Researcher: The target is an Arf-GAP domain-containing protein, with this sequence: MDPLKQQLFELQKREDNKLCFDCGAHHPQWASVTHGIFFCLECSGVHRSLGVHLTFVRSVTMDKWSEDQVKRMQLGGMVRCHM

The starting minibinder is: SPRRRARIVGRVFERLGFRLIRELGVDLDDRRARILFRLLAISFRLLEAGVPVELPPLPFGSRRESRAFYREARREVERALRAA

Predicted starting complex, target first:
Amino acid sequence: MDPLKQQLFELQKREDNKLCFDCGAHHPQWASVTHGIFFCLECSGVHRSLGVHLTFVRSVTMDKWSEDQVKRMQLGGMVRCHM
Amino acid sequence: SPRRRARIVGRVFERLGFRLIRELGVDLDDRRARILFRLLAISFRLLEAGVPVELPPLPFGSRRESRAFYREARREVERALRAA
Repeated sequence: MDPLKQQLFELQKREDNKLCFDCGAHHPQWASVTHGIFFCLECSGVHRSLGVHLTFVRSVTMDKWSEDQVKRMQLGGMVRCHM
Repeated sequence: SPRRRARIVGRVFERLGFRLIRELGVDLDDRRARILFRLLAISFRLLEAGVPVELPPLPFGSRRESRAFYREARREVERALRAA
């Protein structure tokens, strides 16, 4: 398995990432790289409508991920843990 | 400490969110409004941590109202951090 995808999957297992950030739906498979948050398909549509400059949407399973993008997801989790 | 600062910022944004609901009629059960408000809260935390992000528009009002809200939010955070 791609090491970056493995890291991303481990992030998804964290309690603060198990539910859609916006609506609480189970098993979110979409993300904002900008903010390091996961959300469901329905919420991902709203994020896309806001524009890539505000929130850069990626599919956890369907898109390719870079090291920097995975680091942004890790940082977003760290920010929420300290909130 | 980073944890203490995060809690302070979180409480400020909870108060501002409550004001938005009561004073400006924002319905946080609306998906778009909820997403915009939650993005605002996390964006402020990211900016405080040194990560550049663009602030989302408020789910109401004009650009002028949004800028005024952001100025007040920044001032509230700064005051809270100084008092801590």

Modeller: All structures and binding effects here are model predictions, and experiments might show something different.

Researcher: What does Gly10Arg do? That glycine, in the binder's first helix, has no lasting contact with the target.

Modeller: The variant ranks better and becomes the running best. Arg10 makes no lasting contact either, though binder Ile42 now meets target Ile37. Arginine favors a helix more than glycine does, so it may help by steadying the binder's fold.

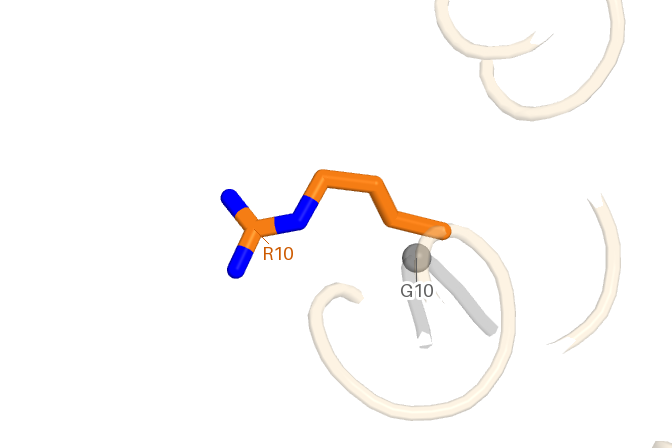
Gly10Arg, with the old binder overlaid on the new pose and no target residue near enough to draw; close-ups show old side chains gray, new ones orange and target residues blue. Only one of the repeated predictions is pictured each time, with dashes for its possible hydrogen bonds; the text follows the consensus of the predictions, so the two can differ.

Researcher: And Ile35Gly/Leu36Glu/Leu39Asn/Arg45Lys, in the second helix? Ile35 touches target Asp22, Val46 and His47, and Leu36 touches target Leu50 and Leu54. Leu39 rests against target His35, His47 and Thr55, with a backbone hydrogen bond to His35. Arg45 hydrogen-bonds to the target backbone at Val79 and Met83.

Modeller: It is predicted to bind far more weakly, with no reliable placement on the target. Stripping so much hydrophobic surface from the helix is the likely cause, though no single substitution can be blamed.

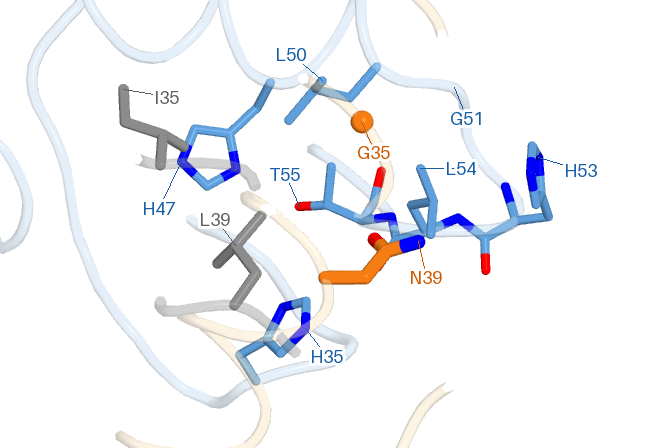
Leu39Asn and Ile35Gly, overlaid on the earlier design's pose, near target His35, His47, Leu50 and Thr55.

Researcher: How about Arg31Ile/Ser43Ala/Arg45Gln/Leu46Ile? Arg31 grazes target Glu42, Cys43 and Val46, and Ser43 hydrogen-bonds to target His35. Arg45 has those backbone bonds, and Leu46 leans on target Val79.

Modeller: This one ranks much worse. Ile31 has no steady partner, and the other new side chains only brush the target. Losing hydrogen bonds and close packing together probably loosens the helix's hold.

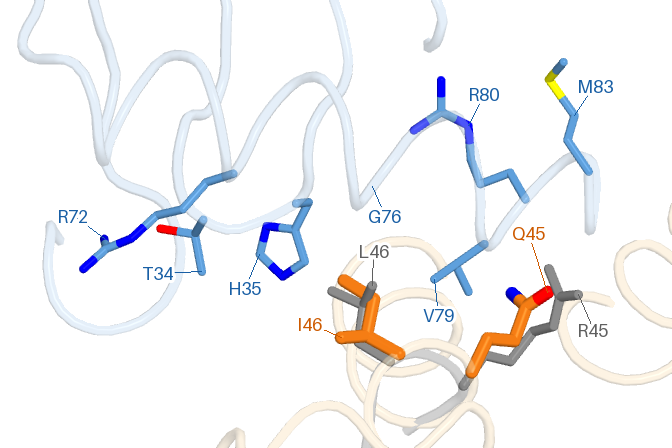
Leu46Ile and Arg45Gln near target Thr34, His35, Val79 and Met83.

Researcher: What about Leu39Asp alone, where leucine sits against target His35, His47 and Thr55?

Modeller: Aspartate is predicted to destabilize the complex severely, and no credible binding pose emerges. A short, charged side chain would cover less of this patch and be costly to withdraw from water, which suggests that leucine's nonpolar bulk matters.

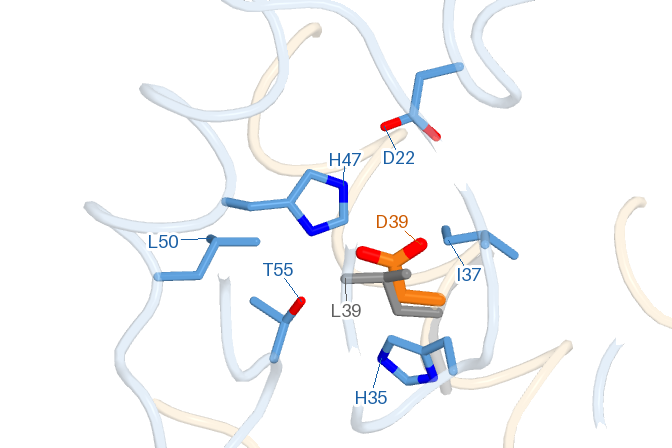
Leu39Asp among target Asp22, His35, Ile37, His47, Leu50 and Thr55.

Researcher: What happens with Pro2Ala? The proline, at the start of the first helix, touches target His82 and Met83.

Modeller: The variant is a poorer predicted binder. Ala2 loses those contacts, and binder Leu39 loses its hydrogen bond and its contact with target Thr55. Proline may help hold this design in position.

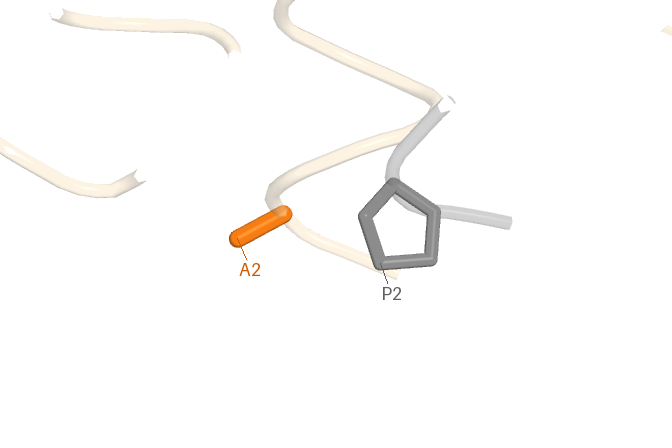
Pro2Ala, with the old binder overlaid on the new pose and no target residue close enough to show.

Researcher: Consider Leu39Glu/Ile42Glu/Leu46Tyr/Val53Ile. Leu39 and Ile42 share target His35, and Ile42 also meets target Phe21 and Ile37. Leu46 touches target Val79, while Val53, in a loop, skims target Arg72.

Modeller: Expect a far weaker binder, with no dependable pose. The glutamates put charge where hydrophobic side chains sat, echoing Leu39Asp, but their effect can't be separated from the other substitutions.

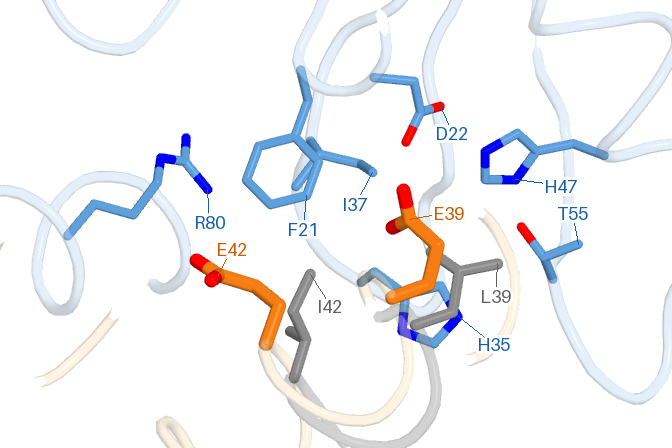
Leu39Glu and Ile42Glu near target Phe21, His35, Ile37 and His47.

Researcher: And Arg31Tyr/Arg32Tyr/Ile42Asn/Ser43Gln? Arg31 lightly touches target Glu42, Cys43 and Val46, and Arg32 lies against that valine. Ile42 meets target Phe21, His35 and Ile37, and Ser43 hydrogen-bonds to that histidine.

Modeller: It ranks far below the running best. Both tyrosines touch target Val46. Asn42 hydrogen-bonds to target His35, while Gln43 just rests against it. The new bonds may not repay the lost hydrophobic contact, though any of these substitutions could contribute.

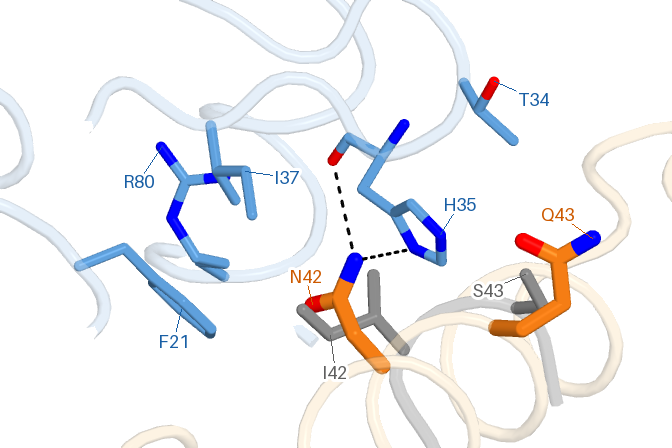
Ile42Asn and Ser43Gln beside target Phe21, Thr34, His35 and Ile37.

Researcher: What does Ile42Leu do at that same cluster of target Phe21, His35 and Ile37?

Modeller: It is predicted to bind more tightly and becomes the running best, keeping Arg10. Leu42 retains only the histidine contact, but binder Leu46 now reaches that histidine too, and binder Val51 meets target Leu75. Binder Arg45 shifts a backbone bond from target Val79 to Arg80. Leucine stays hydrophobic and may let its neighbors settle better.

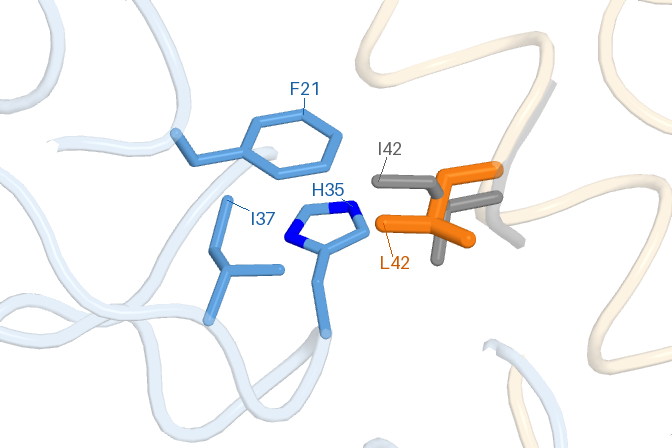
Ile42Leu with target Phe21, His35 and Ile37.

Researcher: How does Arg31Tyr/Ile35Lys/Arg45Trp/Ala49Tyr fare? Arg31 still grazes the target around Val46, and Ile35 touches target Asp22 and Val46. Arg45 bonds to target Arg80's backbone, and Ala49 sits against target Val79 and Met83.

Modeller: The result is a much poorer predicted binder. Lys35 forms a salt bridge with target Asp22, and Tyr31 and Tyr49 touch target Val46 and Val79, respectively. But Trp45 loses the hydrogen bond, and binder Leu36 leaves target Leu50. The bulky rings may disturb the helix's seating more than a salt bridge can offset.

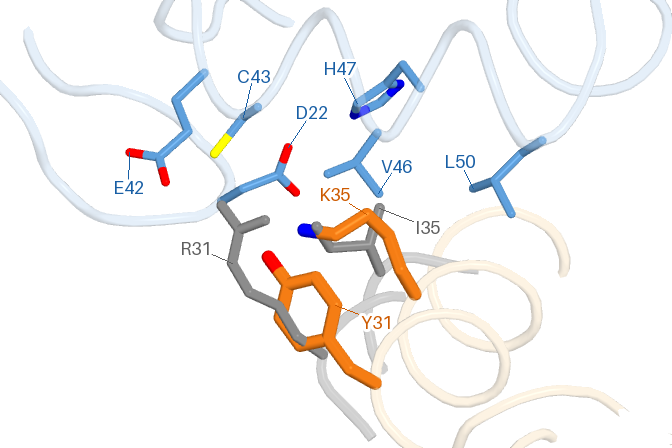
Ile35Lys and Arg31Tyr near target Asp22, Glu42, Cys43 and Val46.

Researcher: And Arg31Met by itself, given the arginine's light contact with target Glu42, Cys43 and Val46?

Modeller: Predicted binding is far weaker. Met31 lies against target Glu42 and Val46, but binder Leu39 loses its hydrogen bond, and binder Pro2 leaves target His82. Arginine's positive charge may matter near the glutamate, which would fit the poor showing of the variants carrying isoleucine or tyrosine here.

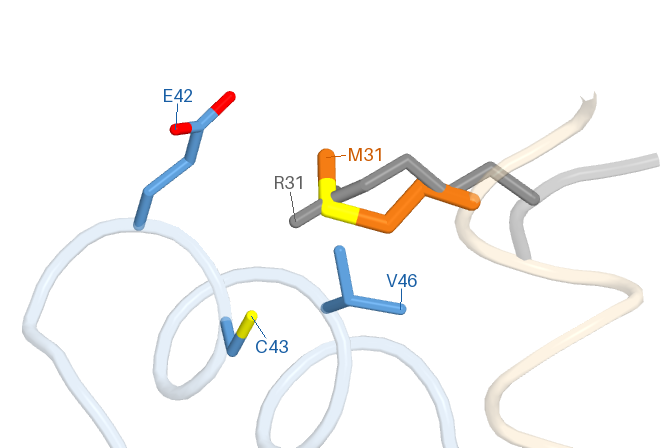
Arg31Met facing target Glu42, Cys43 and Val46.

Researcher: What about Glu48Ala? That second-helix glutamate has no persistent target contact.

Modeller: It ranks much worse. Ala48 has no such contact either. Binder Arg31 gains a salt bridge to target Glu42, while binder Leu39 again loses its hydrogen bond. The contacts don't explain why a substitution here shifts the interface.

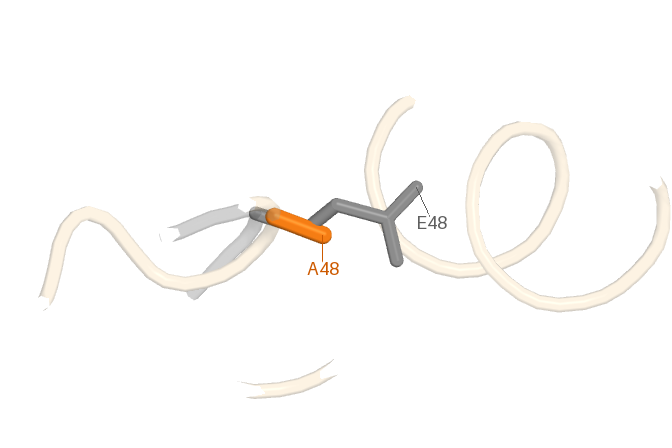
Glu48Ala, with no target residue near enough to draw.

Researcher: What does Pro2Ala do now that Leu42 is in place? The proline still touches target His82 and Met83.

Modeller: Here it is predicted to destabilize the complex greatly. Ala2 again loses contact, and binder Leu39 and Ser43 both lose their hydrogen bonds to target His35. Releasing this end may let the whole binder shift.

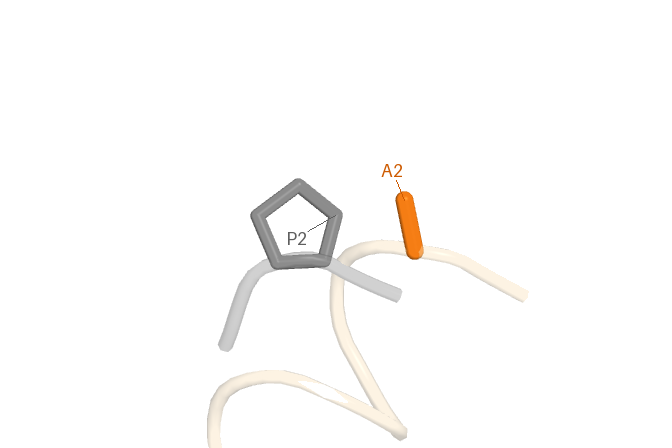
Pro2Ala, with the old binder superimposed on the new pose and no target residue within drawing range.

Researcher: Take Leu42Ile/Arg45Gln/Leu46Phe/Val53Ala. Leu42 touches target His35, and Arg45 bonds to target Arg80's backbone. Leu46 meets target His35 and Val79, while Val53 brushes target Thr34 and Arg72.

Modeller: This variant is expected to be a stronger binder and becomes the running best. Phe46 spans target His35, Arg72, Gly76 and Val79, and Ile42 regains target Phe21 and Ile37. Gln45 and Ala53 make only glancing contact. The ring plausibly fills space beside the target's glycine, but no variant isolates its contribution.

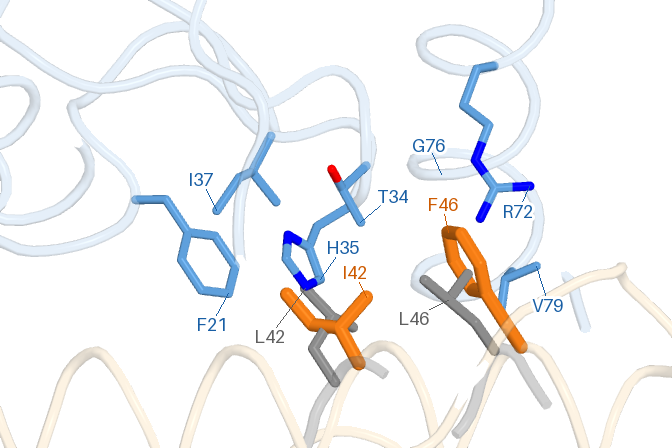
Leu46Phe and Leu42Ile among target Phe21, His35, Ile37, Arg72, Gly76 and Val79.

Researcher: And Pro2Ala in this design, where the proline touches target Cys81, His82 and Met83?

Modeller: It ranks about the same, so proline stays. This time alanine keeps the same contacts. That suggests proline matters only in designs where this end would otherwise pull away.

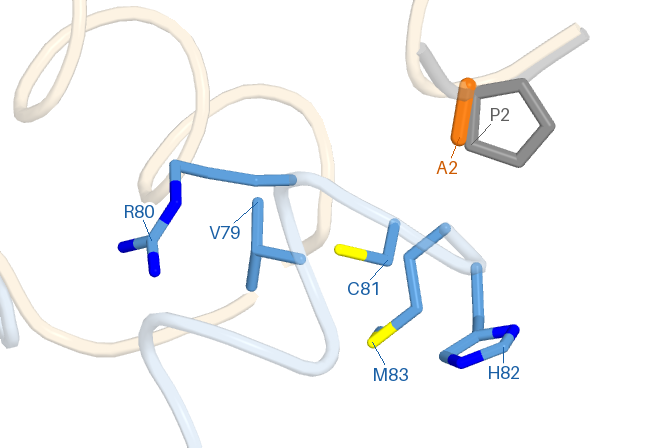
Pro2Ala next to target Cys81, His82 and Met83.

Researcher: What about Leu39Tyr? Leucine still contacts target His35, His47 and Thr55, with its backbone bond to His35.

Modeller: Tyrosine gives a far poorer predicted binder. It keeps that bond, touches target Leu54 and bonds to its backbone, but loses target His47. Binder Ala49 also leaves target Val79. Taken with the aspartate result, this suggests the site needs leucine's size and shape as well as its nonpolar character.

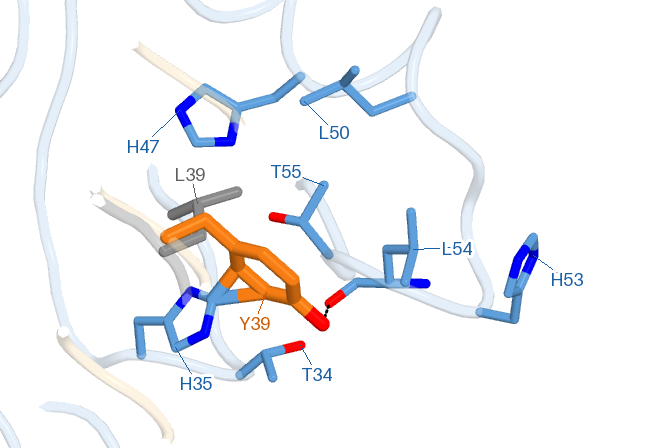
Leu39Tyr among target His35, His47, Leu54 and Thr55.

Researcher: And Glu65Thr, in the binder's third helix, where glutamate makes no lasting target contact?

Modeller: Predicted binding is essentially unchanged, and the running best keeps glutamate. Threonine also stays clear of the target, which probably explains the indifference.

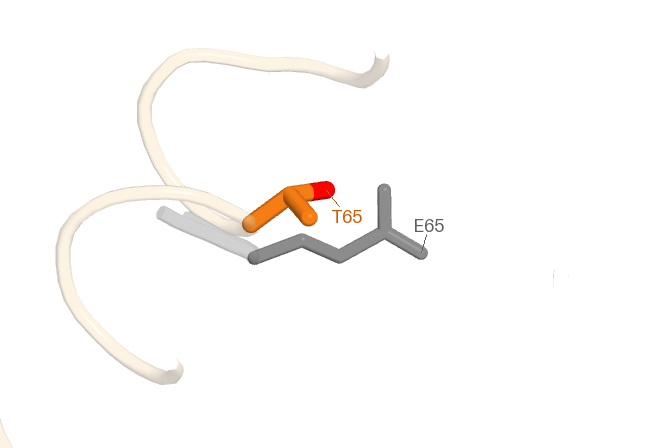
Glu65Thr, with no target residue close enough to show.

Researcher: How about Arg3Ile/Ile35Lys/Ala49Trp/Val51Trp? Arg3 touches target Cys81, Ile35 touches target Asp22, Val46 and His47, and Ala49 meets target Val79. Val51, in the loop, skims target Arg72, Leu75 and Val79.

Modeller: It is predicted to bind far more weakly, and its placement is too uncertain to read contacts from. The tryptophans may crowd the surface near target Val79, and lysine puts charge at a hydrophobic position, but the causes can't be separated.

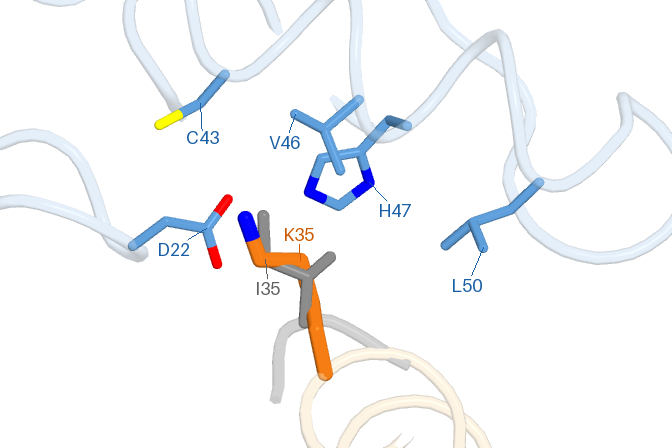
Ile35Lys near target Asp22, Cys43, Val46, His47 and Leu50.

Researcher: Which design comes out best overall?

Modeller: The one carrying Gly10Arg/Arg45Gln/Leu46Phe/Val53Ala, with position 42 back to isoleucine. It ranks far better than the start, and its interface is predicted with confidence. Its sequence is: SPRRRARIVRRVFERLGFRLIRELGVDLDDRRARILFRLLAISFQFLEAGVPAELPPLPFGSRRESRAFYREARREVERALRAA

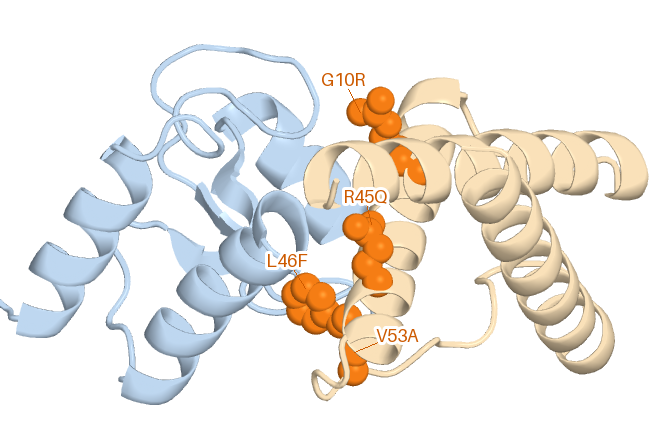
The whole final complex, with the target pale blue, the binder pale orange and side chains that differ from the start as orange spheres.

Researcher: What does this target want from a binder?

Modeller: The predictions favor a hydrophobic stripe along the binder's second helix. Leu39 has the clearest support, fitting against target His35, His47 and Thr55. Ile35 and Leu36 cover target Val46 and Leu50, respectively. Position 42 suits isoleucine or leucine beside target His35, and Phe46 reaches toward target Gly76 and Val79, with a small Ala49 alongside.

At the edges, the predictions favor keeping Arg31 near target Glu42, Arg32 bonding to target Ser49, and Pro2 against the target's C-terminal end. Arg10 and Glu48 are worth keeping even without direct contact.

They disfavor charge or a large ring at position 39. On evidence from combined substitutions only, they also disfavor polar residues at 35, 36 and 42, and bulky rings at 45, 49 and 51. A new hydrogen bond or salt bridge does not appear to make up for disturbing the hydrophobic fit.